# Fitting a minibinder to a carboxymuconolactone decarboxylase-like protein

A surface that mixes oily and polar side chains poses a chemical problem: a binder must cover the nonpolar patches without cutting polar groups off from both water and hydrogen-bond partners. Such a site, built mostly from helices, lies on a carboxymuconolactone decarboxylase-like domain-containing protein from Pseudomonadota. A 63-residue minibinder meets it with two helices of its own.

Target sequence: MPLIYTVSPAQAQGQVAEVYRQSAAILGHVPNAFQMYSASPALLETQWQQTAYFMLHPNLSFPLLALTRMLVSQDHQCDYCIDFNAAMLIERAGFTPEQIASTRRDAAAAPLDAREKAMLLFALKATRAPKEIGAADIDDLKALG

Starting binder: SNEQYLKMLDGSFDAIAEIVLLTKNPEYIEVFKGFLRFLIEKNKGQPKTKAIFEKALAKVEAH

Predicted complex (target, then binder):
Amino acid sequence: MPLIYTVSPAQAQGQVAEVYRQSAAILGHVPNAFQMYSASPALLETQWQQTAYFMLHPNLSFPLLALTRMLVSQDHQCDYCIDFNAAMLIERAGFTPEQIASTRRDAAAAPLDAREKAMLLFALKATRAPKEIGAADIDDLKALG
Amino acid sequence: SNEQYLKMLDGSFDAIAEIVLLTKNPEYIEVFKGFLRFLIEKNKGQPKTKAIFEKALAKVEAH
Repeated sequence: MPLIYTVSPAQAQGQVAEVYRQSAAILGHVPNAFQMYSASPALLETQWQQTAYFMLHPNLSFPLLALTRMLVSQDHQCDYCIDFNAAMLIERAGFTPEQIASTRRDAAAAPLDAREKAMLLFALKATRAPKEIGAADIDDLKALG
Repeated sequence: SNEQYLKMLDGSFDAIAEIVLLTKNPEYIEVFKGFLRFLIEKNKGQPKTKAIFEKALAKVEAH
């Protein structure tokens, strides 16, 4: 098995330490998934900026955005990306591994309210099959507000 | 792999742009545009990544 070299919070310096400090202040701890990026400080910074934006977005929930990222990652067979978003959903949104597994098998099983679930399913359809989006899809979203 | 990551990044920002547009909230759409412009500048040394964010920005601006 290849070793994955990570920089622990205690060993972190420079850009890595600053990302760890900011994430711990907002999230209450340094996510394990961030530590996997620690050997590439520039990539870690980019992941942190995306995560911070999505967690603090005032009109969209973090579970909606993280589930979207997880399911798109699945479409492109990015195992790390799947695991990163699944871990964040468990750590930050209180999802169970069973809820993750069922949502990965069927996006309609996502533990979201009706509005957010409809947004998730629409966004996935729009990226997977954009030419199949029609007025009925939009009308369904309008009905949910 | 790096190619799988880039494909995921491209697909996820495409999907998130759709979600942002569905809000029909001009303030949140403008906030997302600003975030994309920030990412474009931050990634000017990484052309493939920069192009992904530019594509997402163009999608939101065309709305």

All structures and binding outcomes here are computed estimates, and none has been measured. Each mutant is made from the running best, initially the starting binder, and compared with it. Mutations are always in the binder.

## Helix 1 and its helical partners

Problem: Lys7, early in helix 1, rests against target His76. What does Lys7Gln do?

Solution: Predicted affinity holds steady, and Lys7 stays. Glutamine keeps the contact and adds a backbone hydrogen bond with His76, which may merely replace a bond to water.

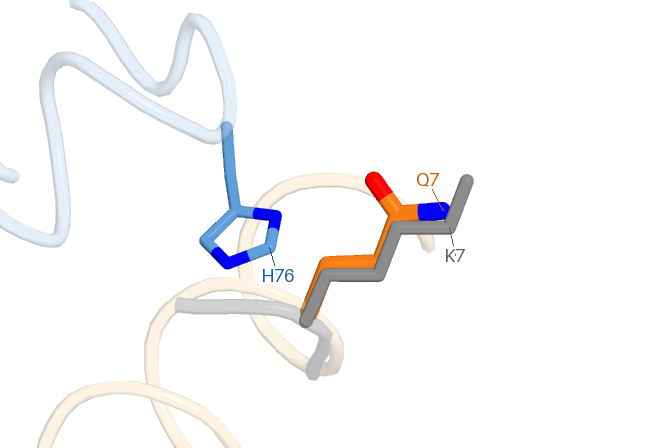
Lys7Gln beside target His76, with the old side chain gray, the new one orange and target residues blue. Only one of the repeated predictions is pictured each time, with dashes for its possible hydrogen bonds; the text follows the consensus of the predictions, so the two can differ.

Problem: Ile19 lies against target Leu64, Thr68 and Ala123. How does Ile19Arg fare?

Solution: Predicted affinity falls sharply, and the mutant is dropped. It cannot be placed reliably on the target, so its contacts are unknown. A long, charged side chain probably suits this largely nonpolar patch poorly.

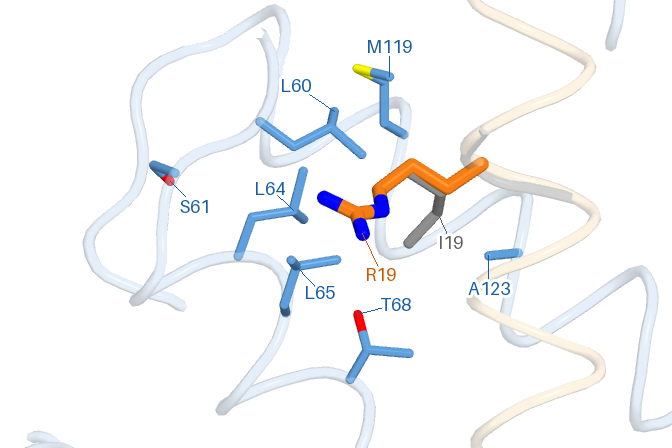
Ile19Arg laid onto the earlier design's pose, near target Leu64, Thr68 and Ala123.

Problem: Lysine has a smaller charged tip than arginine. What follows when Ile19Lys replaces the isoleucine facing target Leu64, Thr68 and Ala123?

Solution: This too is expected to hurt badly, so Ile19 remains. Again no trustworthy pose emerges. The likely shared cause is the cost of stripping water from a charge with no opposite charge to pair with.

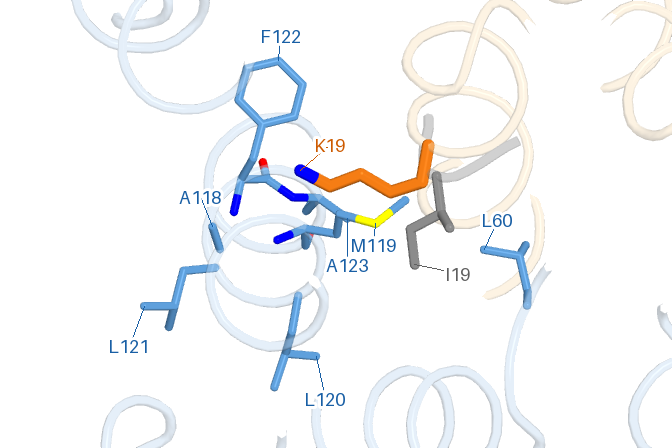
Ile19Lys laid onto the earlier design's pose, near target Leu60, Met119 and Ala123.

## The margins of the site

Problem: Thr23, late in helix 1, only grazes target Leu60 and Met119. What is the effect of Thr23Ile?

Solution: The modelled interface is about as good as before, and Thr23 is retained. Isoleucine just brushes target Arg115 and Met119, while binder Phe35 gains contact with target Phe54. Position 23 seems too peripheral to bury much added nonpolar surface.

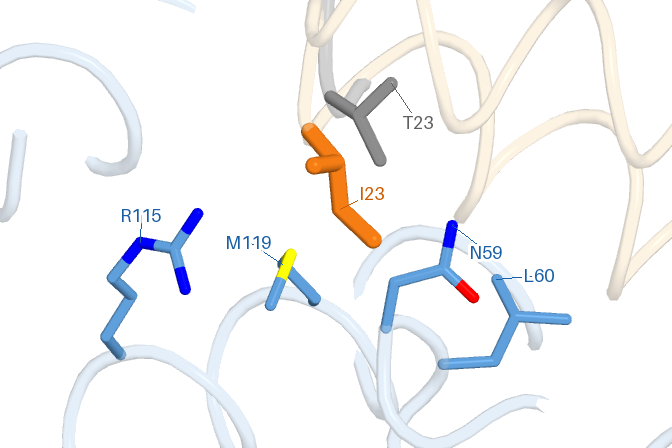
Thr23Ile with target Asn59, Leu60, Arg115 and Met119.

Problem: Tyr5 in helix 1 touches target Leu43, and Tyr28 in helix 2 touches target His57 and Asn59. What do Tyr5Gly and Tyr28Gln do together?

Solution: Predicted affinity hardly moves, and neither is kept. Gly5 has no lasting contact, and Gln28 retains only target Asn59. Binder Ser12 and Ile16 also lose touch with target Arg69. Neither tyrosine appears essential, although the paired mutations could mask each other's effects.

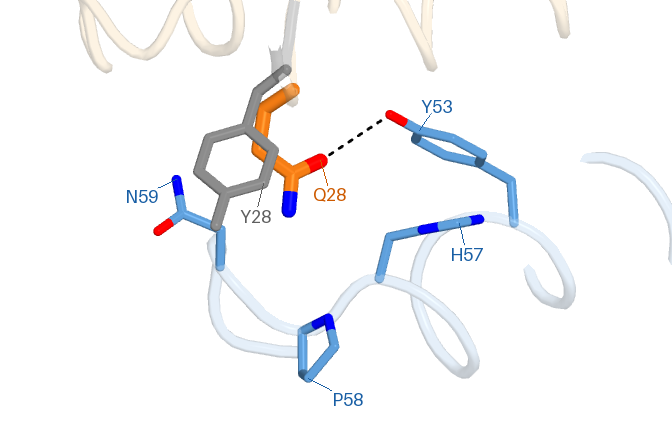
Tyr28Gln with target Tyr53, His57, Pro58 and Asn59.

## The inner face of helix 1

Problem: Ala15, midway along helix 1, scarcely reaches target Thr68, Val72, Ala123 and Thr127. How does Ala15Val compare?

Solution: It is expected to enhance affinity, and the mutant becomes the running best. Valine nestles against target Thr68, Ala123, Leu124 and Thr127, its extra methyl groups probably filling space that alanine leaves empty. Elsewhere, binder Asn43 gains a hydrogen bond to target Thr46, while binder Ile16 and Ile19 give up some packing.

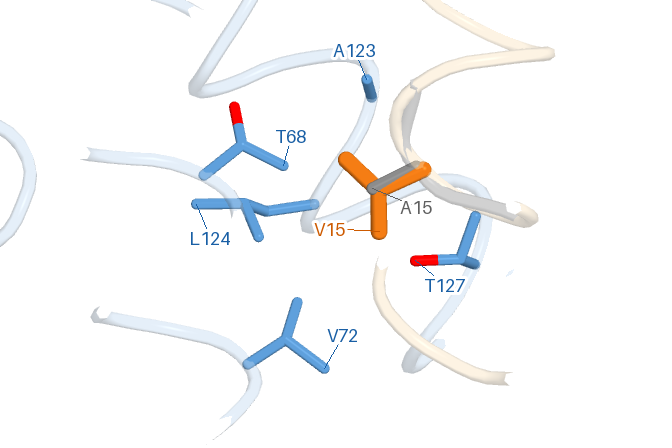
Ala15Val among target Thr68, Val72, Ala123, Leu124 and Thr127.

Problem: Met8 presses against target Ser73 and Cys81. What happens with Met8Ala?

Solution: The modelled interface improves, so Ala8 joins Val15 in the running best. Alanine touches only target Ser73. Binder Ile16 regains target Arg69, though other contacts lapse, including the hydrogen bond from binder Asn43. A small, helix-favoring residue may let helix 1 settle more comfortably.

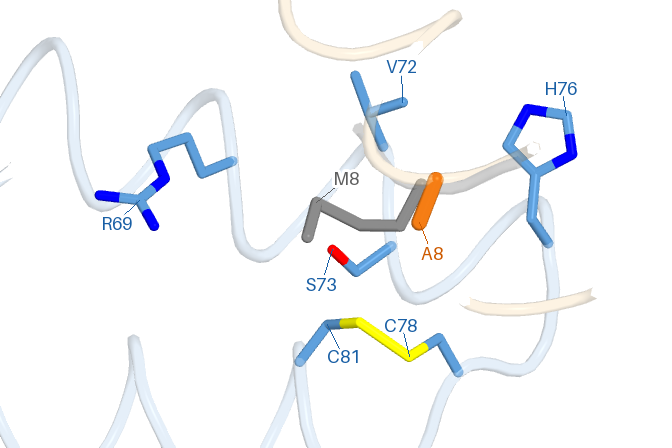
Met8Ala with target Val72, Ser73, His76 and Cys81.

Problem: Ile19 now contacts target Leu60, Leu64, Thr68 and Ala123. How does the site respond to Ile19Phe?

Solution: Predicted affinity falls, and isoleucine stays. The ring keeps those partners and adds target Met119, but binder Val15 loses target Val72, Leu124 and Thr127. The extra bulk plausibly props the helix away from the target one turn along, so nonpolar character alone seems insufficient.

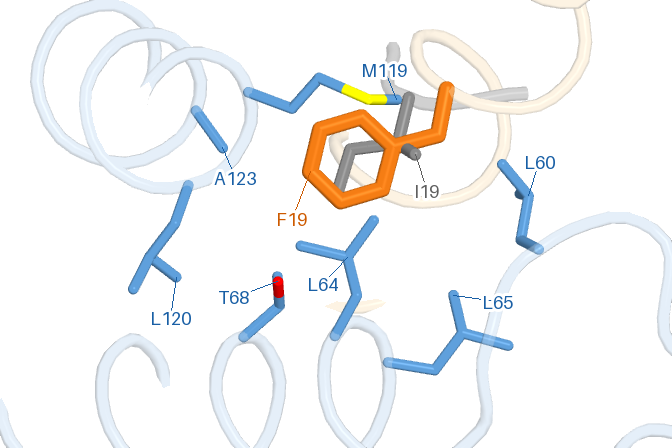
Ile19Phe among target Leu60, Leu64, Thr68, Met119 and Ala123.

Problem: Ala8 sits against target Ser73. What does Ala8Thr change?

Solution: The modelled interface deteriorates, and Ala8 is retained. Threonine reaches target Cys81 as well as Ser73, as methionine does. However, binder Ser12 and Ile16 lose target Arg69, and binder Leu22 loses target Leu141. A larger, branched side chain here may disturb the seating of the whole helix.

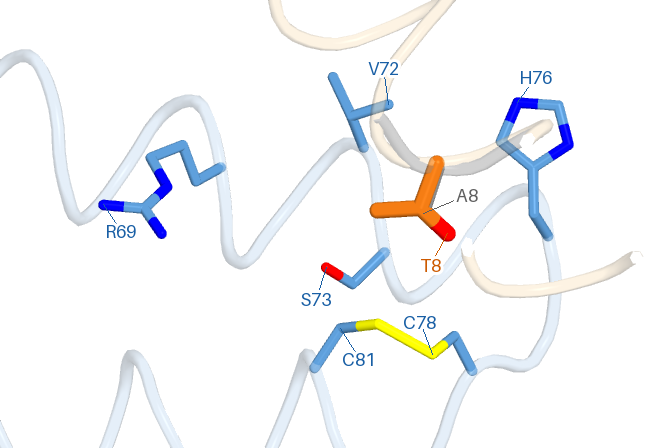
Ala8Thr with target Arg69, Ser73 and Cys81.

## The target's loops and the surface between them

Problem: Gln4 hydrogen-bonds to the backbone of target Gln77 and touches target Gln77 and Cys78. Near another loop, binder Tyr28 leans on target His57. What comes of combining Gln4Asn and Tyr28Thr?

Solution: The pair is expected to help, and both enter the running best. Asn4 preserves the glutamine's contacts, while Thr28 hydrogen-bonds to target Asn59 and meets target Leu60. Binder Tyr5 also reaches target Cys78. Shorter side chains may fit these loops more closely, but neither mutation can be credited alone.

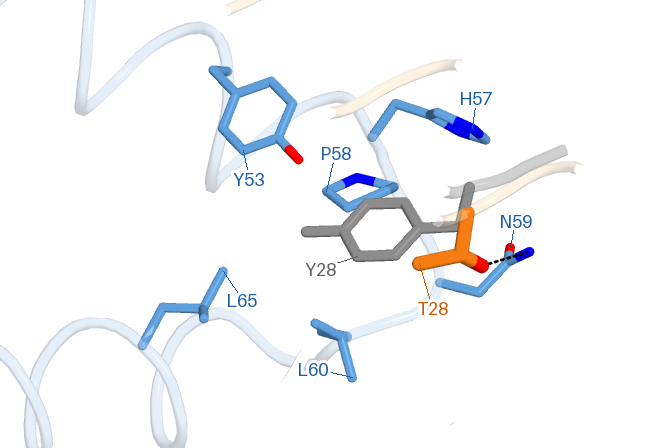
Tyr28Thr with target His57, Asn59 and Leu60.

Problem: Tyr5 lies against target Leu43 and Cys78. Does removing its hydroxyl through Tyr5Phe matter?

Solution: Little change in affinity is predicted, and Tyr5 stays. Phenylalanine keeps both partners and adds target Tyr80 and Cys81. The hydroxyl seems dispensable, and the contacts do not explain why the wider packing brings no gain.

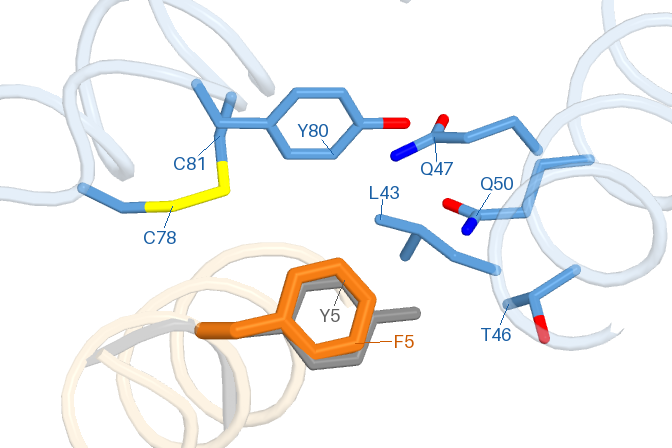
Tyr5Phe with target Leu43, Cys78, Tyr80 and Cys81.

Problem: Val15 is surrounded by target Thr68, Val72, Ala123, Leu124 and Thr127. How does Val15His fare?

Solution: It is expected to reduce affinity greatly, so valine remains. Histidine touches the same residues, while binder Glu18 loses target Ala126 and binder Lys42 loses its packing with target Glu45. These shifts alone hardly explain so large a drop. Probably a bulky, polar ring is costly to bury in this snug, mostly nonpolar hollow.

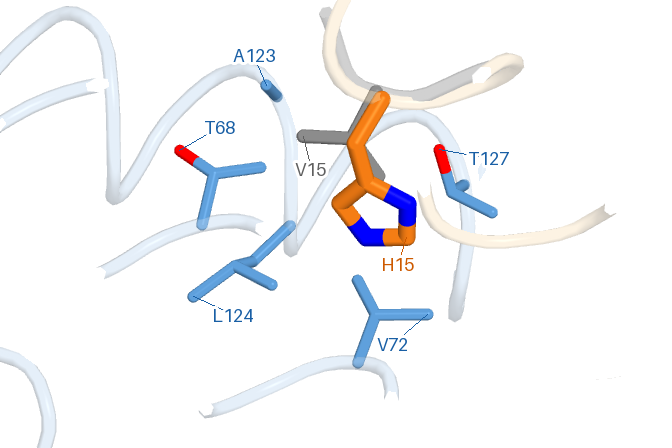
Val15His among target Thr68, Val72, Ala123, Leu124 and Thr127.

Problem: Val31 in helix 2 makes only glancing contact with target Tyr53, His57 and Pro58. What does Val31Asp do?

Solution: Predicted affinity rises, and Asp31 is carried forward. It hydrogen-bonds to target Tyr53 and His57, and binder Phe32 gains a backbone hydrogen bond with that same tyrosine. On helix 1, Ile19 trades target Leu60 for Leu65, and binder Val20 takes up Leu60. The carboxylate likely suits this spot because hydrogen-bond donors lie within reach, which valine's side chain cannot use.

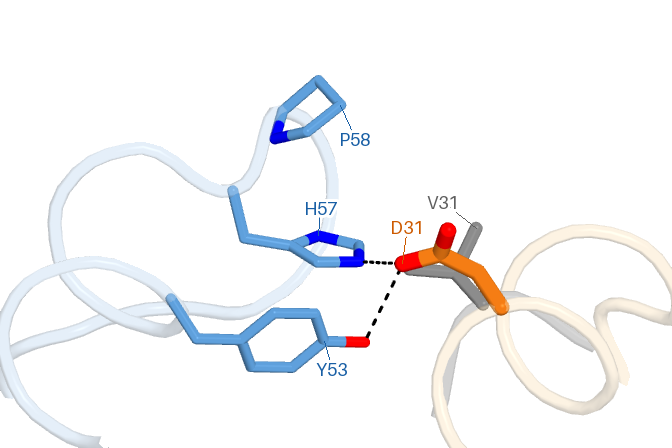
Val31Asp with target Tyr53, His57 and Pro58.

## The tips of helix 1

Problem: Lys7 still rests on target His76. What is the effect of Lys7Leu?

Solution: The modelled interface neither improves nor deteriorates appreciably, and Lys7 is kept. Leucine touches the same histidine. Since lysine, glutamine and leucine all serve, this contact seems indifferent to charge.

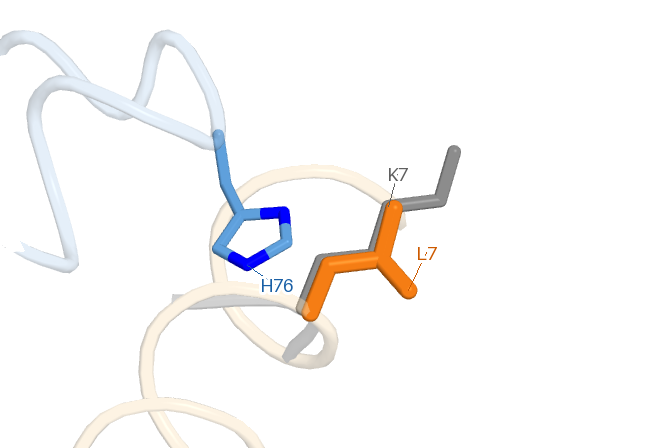
Lys7Leu beside target His76.

Problem: Asn4 touches target Gln77 and Cys78 and hydrogen-bonds to the Gln77 backbone. How does Asn4Trp compare?

Solution: Predicted affinity stays level, leaving the running best unchanged. Tryptophan gives up the hydrogen bond and touches only target Cys78. Meanwhile, binder Tyr5 hydrogen-bonds to target Gln47 but leaves Cys78, and binder Ala8 reaches target Cys81. Gains may offset losses, or the position may simply be exposed enough to accept a large ring.

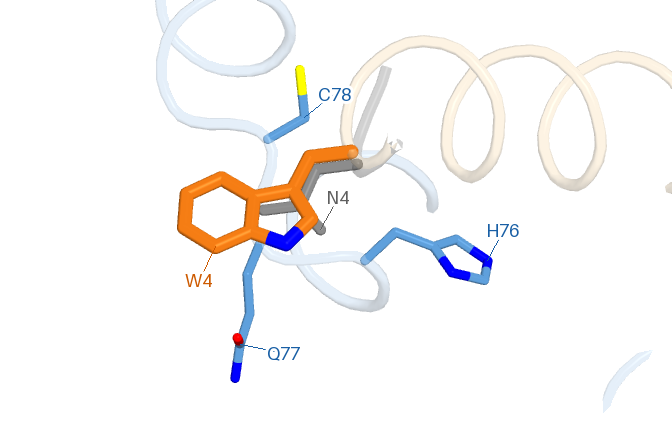
Asn4Trp with target His76, Gln77 and Cys78.

Problem: Thr23 lightly brushes target Leu60, Arg115 and Met119. What follows from Thr23Ser?

Solution: It is expected to make little difference, and Thr23 stays. Serine skims only target Met119. As with isoleucine, the result suggests that this position contributes little.

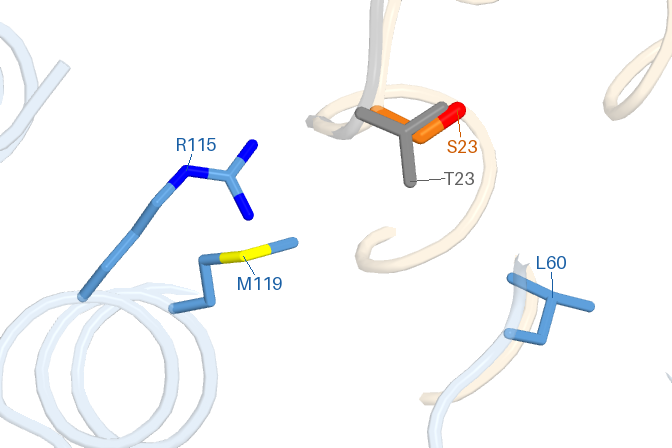
Thr23Ser with target Leu60, Arg115 and Met119.

Problem: Asn4 retains its hydrogen bond to the target Gln77 backbone and its packing against Gln77 and Cys78. What does Asn4Ile do?

Solution: Predicted affinity is essentially unchanged, and asparagine remains. Like tryptophan, isoleucine touches only target Cys78, which suggests that the hydrogen bond is dispensable.

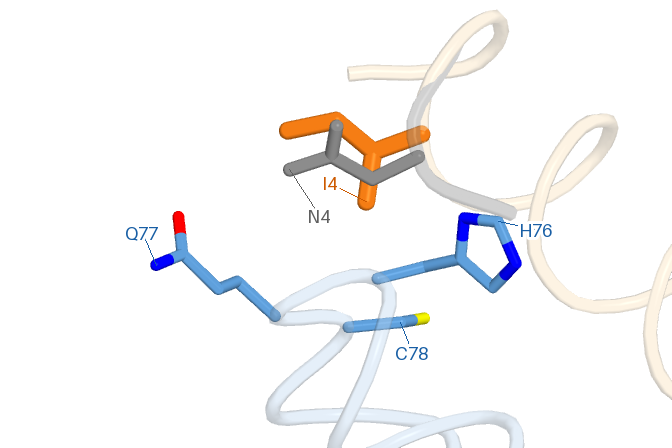
Asn4Ile with target His76, Gln77 and Cys78.

## The whole interface

The best design overall carries Gln4Asn, Met8Ala, Ala15Val, Tyr28Thr and Val31Asp. Its predicted affinity is far above that of the starting binder, and its interface is modelled with confidence.

Final binder: SNENYLKALDGSFDVIAEIVLLTKNPETIEDFKGFLRFLIEKNKGQPKTKAIFEKALAKVEAH

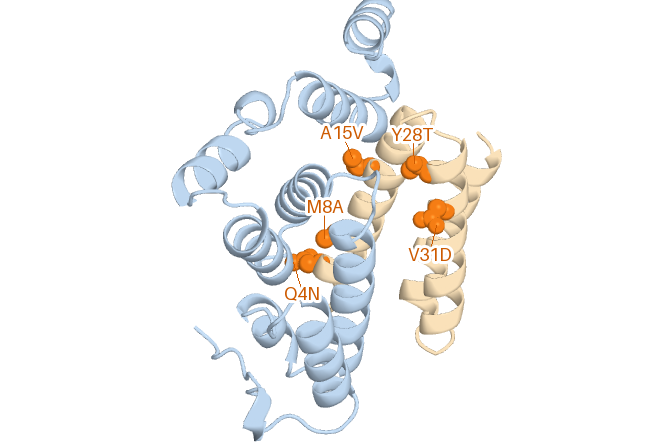
The final complex, with the target pale blue, the binder pale orange and the side chains that differ from the start as orange spheres.

The predictions favor medium-sized, branched nonpolar side chains in the middle of helix 1: Val15 against target Thr68, Val72, Ala123, Leu124 and Thr127, and Ile19 against target Leu64, Leu65, Thr68 and Ala123. Binder Ile16, Val20 and Leu22 extend this nonpolar strip, though none is varied here. At binder position 8, facing target Ser73, small alanine is preferred to methionine or threonine.

On helix 2, they favor Asp31 as a hydrogen-bond partner for target Tyr53 and His57. Binder Thr28 is supported only in combination with Asn4, and its hydrogen bond to target Asn59 is not seen in the final model. Binder Phe32, Phe35 and Phe38 cover the target helix bearing Gln49, Tyr53 and Phe54, and binder Lys42 forms a salt bridge with target Glu45, but their importance is untested. Binder positions 4, 5, 7 and 23 appear tolerant of the substitutions tried.

The predictions argue against a positive charge or a phenyl ring at position 19, histidine at 15 and extra bulk at 8. They favor a binder that fits the nonpolar center without overfilling it and places charged groups where the target offers polar partners.